# Changing a minibinder against immunity protein Imm1

The target is immunity protein Imm1 from Saccharopolyspora.

Target sequence: MTLTHEEPGIYGREVLDLTLIDIDDAIDQIRMTDQRRRNPNAGIAWFVQFGAEASEGLVLGIRGEVGALQWFTPTELLKPANGRNQDDVDYFTGPTGDHCPMSSELPSAEVLGVLREFASTRSKPTGLEWVPEA

Starting binder: PPPPLFIVQAVLIPGADENVYIVRQVIGGRIYSTVIPRFDDDDEDDAEARRRRMLALIRAVSAILAEYARRRQ

The two are predicted to dock like this:
Amino acid sequence: MTLTHEEPGIYGREVLDLTLIDIDDAIDQIRMTDQRRRNPNAGIAWFVQFGAEASEGLVLGIRGEVGALQWFTPTELLKPANGRNQDDVDYFTGPTGDHCPMSSELPSAEVLGVLREFASTRSKPTGLEWVPEA
Amino acid sequence: PPPPLFIVQAVLIPGADENVYIVRQVIGGRIYSTVIPRFDDDDEDDAEARRRRMLALIRAVSAILAEYARRRQ
């Protein structure tokens, strides 16, 4: 097993703190990171939460024109009810890290719209129906 | 003040101990890391194993963010 250690600046900012930038800048960073993606058949995942001690939040994946979402609690993972592609797609958690298999994909604009709703309401997004992961 | 929104990636690195992964993030030029149990890769198609992996990563990200927040105080 080869241990790989990468410089933080190669892959952009690993934490987007919305007290320091706005949501439009955060979305630009997500899209820029996606554009640097080496594997066109895989995406990049992000963990989204309010505060350091959050019990719930989003996992958000982007891969070009589509993406994936999960809503997490301490014991649950939920996915969009109305997404496409029931087979899992790899979404990497970082440049050398493991991957998140995610299904039920949506257009990337809709995925980012859900992020905007969460950022605005601080609550579980209501613009879609959630169902448990398998 | 209301808690900030964090949007983060996590880097999962095989540890020196074969039984753990190191979850690592770089925030403001500082390295934050924690360890989680190594997943059983033989079960990657098992939905329950995938769920456990995701929840473990989410908990590790939260632990790193908690340390980051403490050091800012």

All structures and binding effects here are computed predictions, not measurements.

## Phe6→Tyr

Binder Phe6, in the first strand, touches target Val15, Asp17 and Gly51 and pairs its backbone with Gln49. Once Phe6→Tyr is introduced, the predicted interaction strengthens.

Tyrosine keeps the same partners, and binder Gln9 picks up target Tyr11. The hydroxyl makes no evident bond that would explain the gain. This candidate becomes the template, the design that subsequent changes are made on and compared with.

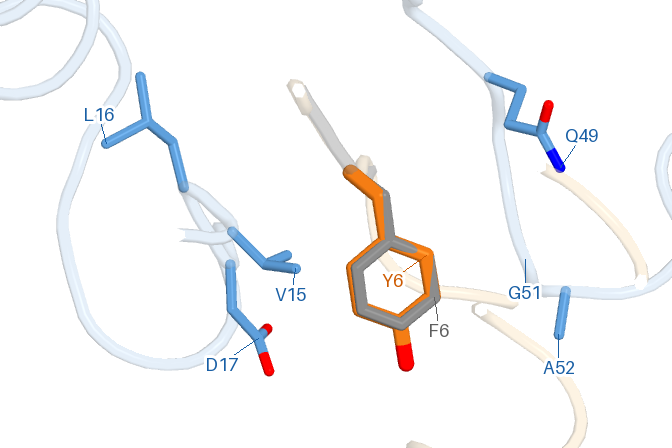
Phe6→Tyr near target Val15, Asp17 and Gln49, with the old side chain gray, the new one orange and target residues blue. Only one of the repeated predictions is pictured each time, with dashes for its possible hydrogen bonds; the text follows the consensus of the predictions, so the two can differ.

## Pro3→Thr and Ser62→Pro

Binder Pro3 contacts target Phe50 and Arg122, while Ser62, in the binder's helix, hydrogen-bonds to target Gln49. After Pro3→Thr and Ser62→Pro, the binder shows a large loss in predicted affinity relative to the template.

Thr3 preserves the old contacts, but Pro62 loses the hydrogen bond. Proline disrupts helices, making it the likelier culprit, though neither change is tested alone.

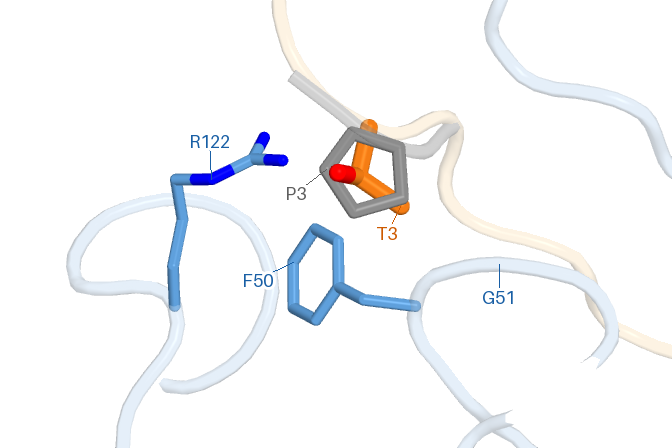
Pro3→Thr beside target Phe50, Gly51 and Arg122.

## Leu5→Gln

Binder Leu5, in the first strand, nestles among target Leu18, Val48, Gln49, Phe50, Phe118 and Ala119, pairing its backbone with Leu18. If Leu5→Gln is applied, binding is expected to drop sharply.

The candidate has no reliable bound position. Glutamine's amide probably finds too few hydrogen-bond partners in this largely hydrophobic pocket.

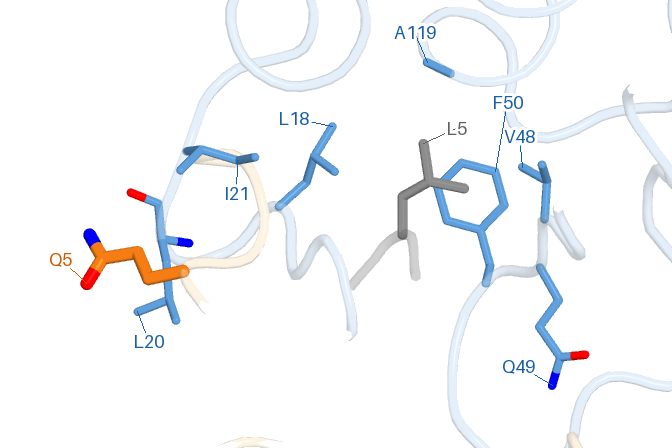
Leu5→Gln, overlaid on the template's pose, among target Leu18, Val48, Phe50 and Ala119.

## Arg50→Tyr

Arg50, in the binder's helix, forms a salt bridge with target Asp88 and rests against Pro101. Scoring Arg50→Tyr suggests essentially unchanged predicted binding.

Tyrosine hydrogen-bonds to target Gln70 and the Pro101 backbone, and touches Leu77, Pro101 and Glu133. These contacts may offset the lost salt bridge. The template keeps arginine.

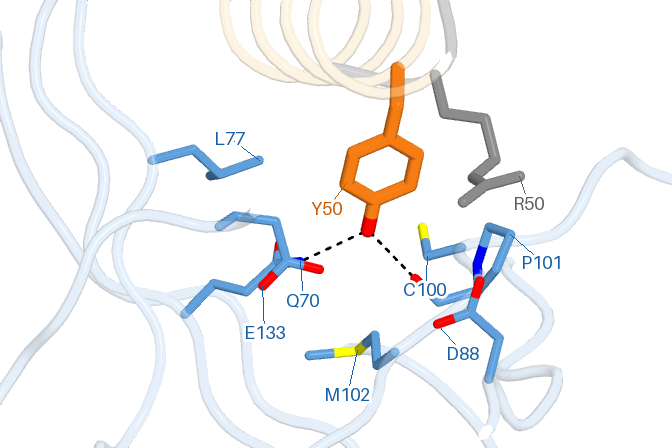
Arg50→Tyr with target Gln70, Leu77, Asp88 and Pro101.

## Arg50→Leu

Next comes Arg50→Leu, replacing the same binder arginine that engages target Asp88 and Pro101. Predicted call: binding stays about level.

Leucine retains only the Pro101 contact, which suggests that the salt bridge contributes little overall, perhaps because water competes for both charges. Arginine again stays.

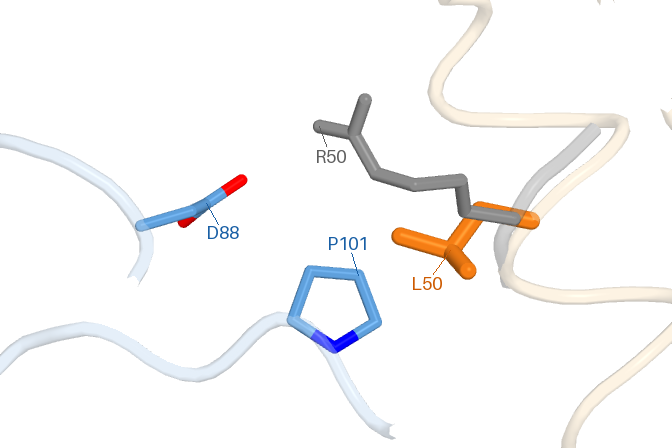
Arg50→Leu beside target Asp88 and Pro101.

## Leu5→Arg

Binder Leu5 fills the pocket around target Leu18, Val48 and Phe118. Once Leu5→Arg is introduced, the modelled interaction weakens drastically.

No trustworthy complex emerges. Arginine is long and charged, and burying it among nonpolar groups is probably too costly.

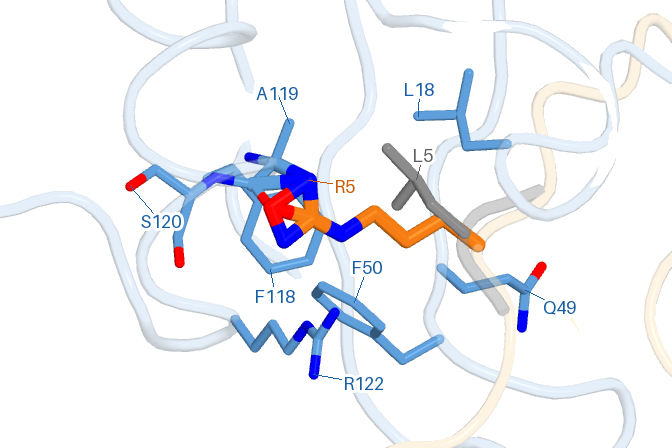
Leu5→Arg near target Leu18, Phe50 and Phe118.

## Ala10→Glu

Ala10, in a binder loop, hydrogen-bonds through its backbone to target Thr93. After Ala10→Glu, predicted affinity falls far below the template's.

The binder's placement becomes uncertain. Such a close backbone approach may leave no room for a larger, charged side chain.

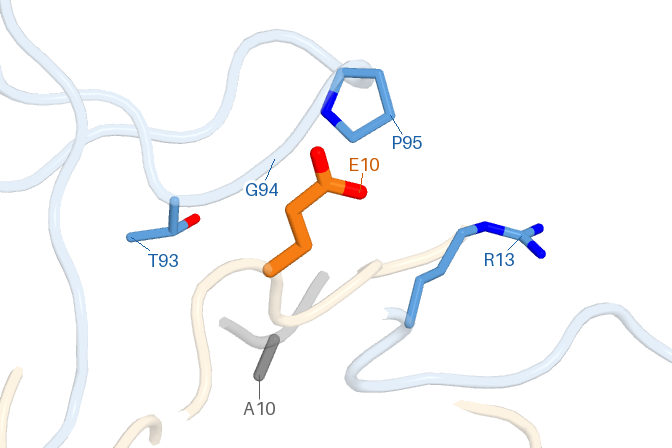
Ala10→Glu near target Arg13, Thr93, Gly94 and Pro95.

## Ile27→Gln

Binder Ile27, in the third strand, leans on target Val15. If Ile27→Gln is applied, computed binding goes down steeply.

Glutamine finds no lasting partner, and the binder shifts, losing target Arg122 from its Pro2 while its Gln9 gains target Glu14 and Ile44. The small hydrophobic contact with Val15 probably helps set the binder's orientation.

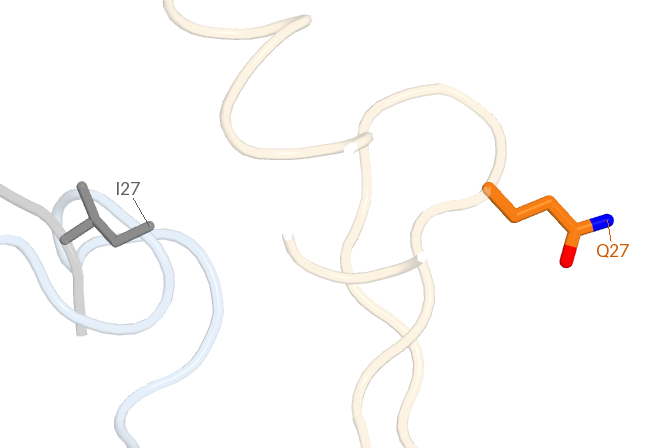
Ile27→Gln, with the old binder overlaid on the new pose and no target residue near enough to draw.

## Leu5→Asp

Binder Leu5 sits against nonpolar target residues, including Leu18, Phe50 and Ala119. Scoring Leu5→Asp predicts much poorer binding.

The candidate cannot be placed with any certainty. Aspartate likely underfills the pocket while bringing a charge that prefers water. With amide, positive and negative side chains all disfavored, polarity looks like the shared problem.

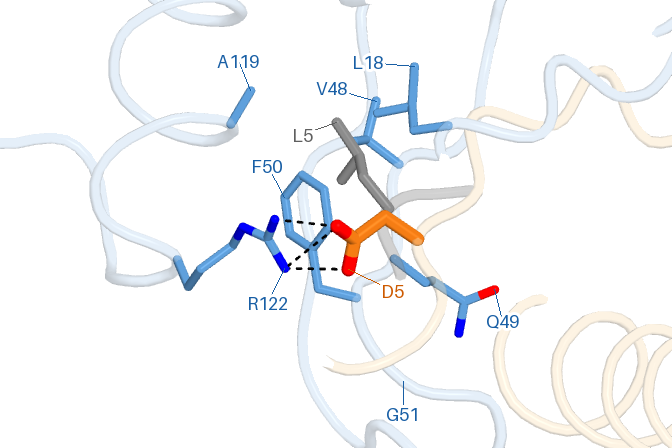
Leu5→Asp near target Leu18, Val48, Phe50 and Ala119.

## Arg53→Lys and Val61→Trp

This candidate pairs Arg53→Lys with Val61→Trp in the binder's helix. The arginine forms a salt bridge with target Asp98, and the valine touches target Phe47. Predicted call: reduced binding.

Lysine keeps the bridge and adds a hydrogen bond to the backbone of target His99, while tryptophan still meets Phe47. The contacts don't explain the loss. Tryptophan's bulk might unsettle the helix, but its effect isn't isolated.

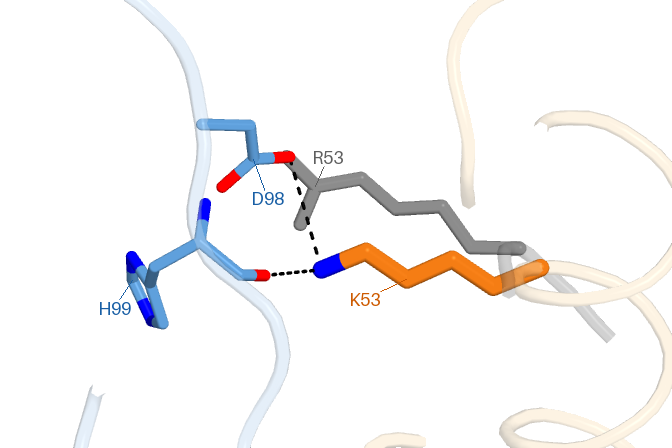
Arg53→Lys beside target Asp98 and His99.

## Leu5→Met and Tyr6→His

Binder Leu5 occupies the hydrophobic pocket, and neighboring Tyr6 covers target Val15, Asp17 and Gly51. Once Leu5→Met and Tyr6→His are introduced, the predicted interaction weakens.

Both backbone pairings survive. Methionine stays in the pocket, trading target Gln49 for Leu115, whereas histidine loses Val15 and Asp17. Binder Arg53 also loses its salt bridge. The smaller ring at position 6 may be responsible, though methionine's flexibility could contribute.

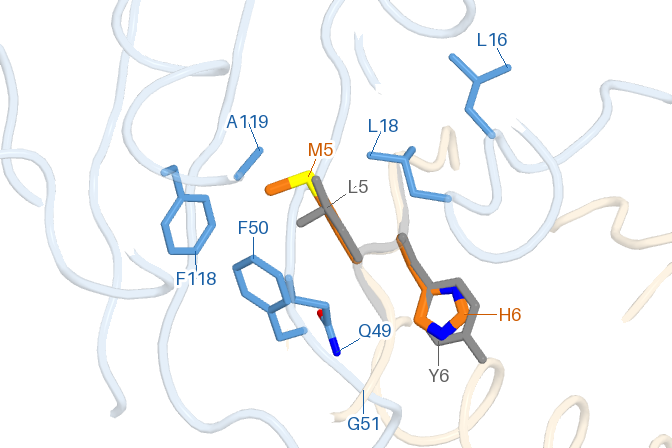
Leu5→Met and Tyr6→His with target Leu18, Gln49, Phe50, Gly51 and Phe118.

## Leu12→Val and Leu55→Phe

Binder Leu12, in the second strand, touches target Asp98 and bonds through its backbone to Thr96. Binder Leu55, in the helix, meets target Thr75 and Leu77. After Leu12→Val and Leu55→Phe, the binder shows a gain in predicted affinity over the template.

Valine keeps those contacts and adds backbone pairing with target Thr93. Phenylalanine spreads across target Pro74, Thr75, Glu76 and Leu77, a stretch that plausibly suits a broad ring. Both changes enter the template.

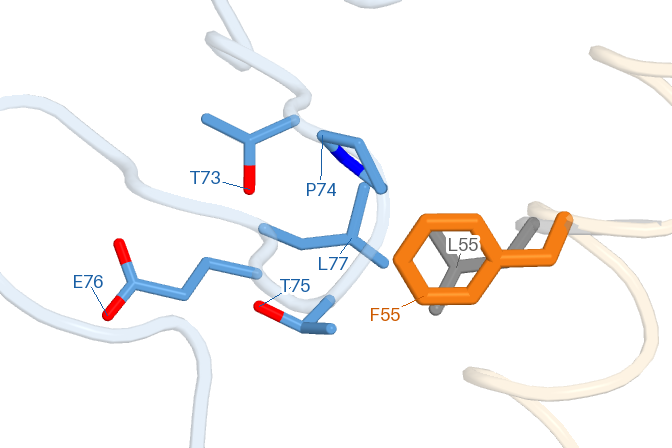
Leu55→Phe against target Pro74, Thr75, Glu76 and Leu77.

## Phe55→Leu

Binder Phe55 now spans target Pro74 through Leu77. If Phe55→Leu is applied, with binder Val12 retained, predicted binding goes down.

Leucine reaches only Thr75. This reversal isolates a benefit from phenylalanine, probably its wider coverage, without establishing one for Val12. The template keeps both.

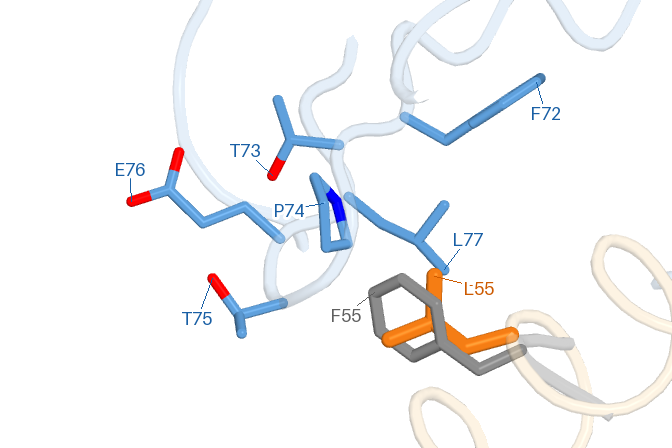
Phe55→Leu alongside target Phe72 through Leu77.

## Gly28→Asp

Gly28, in a binder loop, only grazes target Glu14. Scoring Gly28→Asp predicts better binding.

Aspartate itself has no persistent target contact. Elsewhere, binder Gln9 gains backbone pairing with target Glu14, and both Gln9 and binder Val11 settle against that residue. Binder Tyr6, Leu65 and Tyr68 lose touch with target Val15. The benefit may be indirect, with a less flexible loop repositioning its neighbors. Asp28 joins the template.

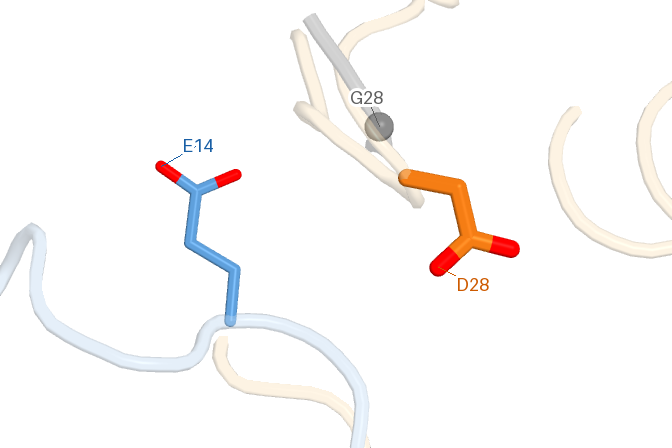
Gly28→Asp near target Glu14.

## Gln9→Pro and Asp41→Glu

Here the changes are Gln9→Pro and Asp41→Glu, both in binder loops. Gln9 pairs its backbone with target Glu14 and touches Glu14, Ile44 and Trp46, while Asp41 has no regular partner on the target. Predicted call: weaker binding.

Proline retains only Trp46, and binder Val12 and Val26 lose backbone hydrogen bonds to target Thr96 and Glu14, respectively. Binder Glu41 stays unengaged. Proline, which lacks a backbone NH, is the likelier cause, though the changes aren't separated.

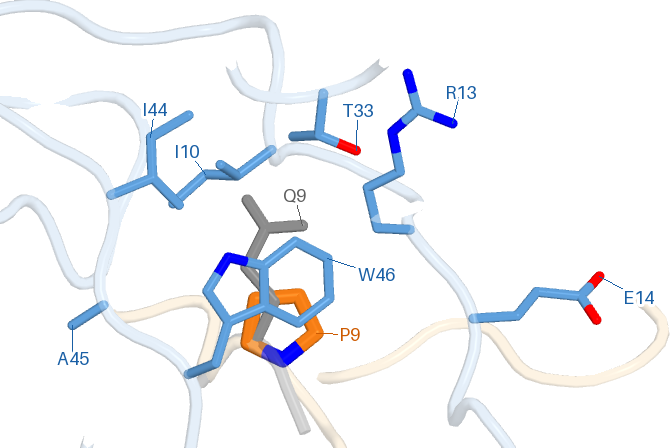
Gln9→Pro near target Glu14, Ile44 and Trp46.

## Val11→Leu and Ala66→Glu

Binder Val11, in the second strand, contacts target Glu14, and binder Ala66, in the helix, just brushes target Ala52. Once Val11→Leu and Ala66→Glu are introduced, the computed interaction weakens.

Leucine contacts target Pro95 instead, and binder Gln9 no longer rests against Glu14. The new glutamate still only skims Ala52. A looser fit around Glu14 may explain the loss, but either change could contribute. Neither is kept.

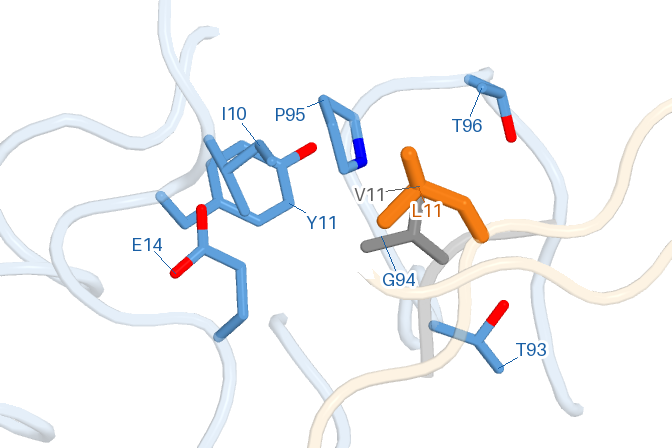
Val11→Leu with target Glu14, Thr93 and Pro95.

## The resulting design

The best design is the Gly28→Asp candidate, which also carries Phe6→Tyr, Leu12→Val and Leu55→Phe. Its predicted binding is far better than the starting binder's, and its interface is modelled with confidence.

Final binder: PPPPLYIVQAVVIPGADENVYIVRQVIDGRIYSTVIPRFDDDDEDDAEARRRRMFALIRAVSAILAEYARRRQ

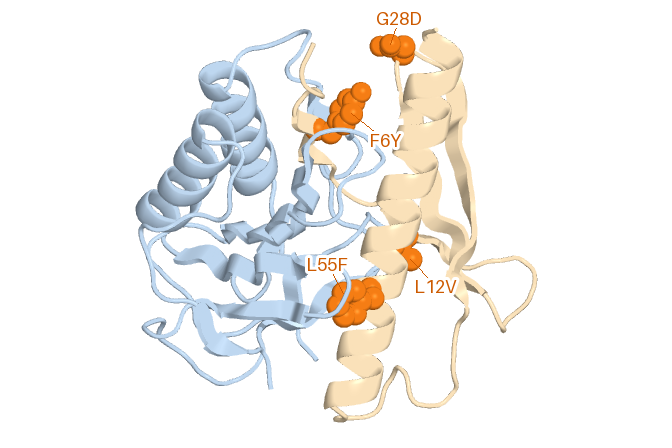
The final complex, with the target pale blue, the binder pale orange and side chains that differ from the start as orange spheres.

## What Imm1 wants from a binder

The predictions favor a binder strand that pairs its backbone with target Leu16 and Leu18 on one side and Phe47 and Gln49 on the other. Binder Leu5 and Ile7 supply hydrophobic anchors, with tyrosine preferred between them. Just beyond, they favor keeping binder Gln9, a small Ala10 and compact Val11 and Val12 near target Glu14 and Thr93. Binder position 27 suits a nonpolar side chain against target Val15, and position 28 does better with aspartate than glycine.

Along the binder's helix, the favored design sets nonpolar Met54, Leu57, Ile58 and Val61 around target Phe47, with an aromatic ring at binder position 55 covering target Pro74 through Leu77. Binder Arg53 and Arg72 complement target Asp98 and Asp17, respectively, while position 50 tolerates losing its charge.

The predictions argue most clearly against polar or charged side chains at binder position 5, glutamate at 10 and glutamine at 27. Proline at 9 or 62, histidine at 6, leucine at 11 and tryptophan at 61 also look unfavorable, though that evidence comes only from paired changes.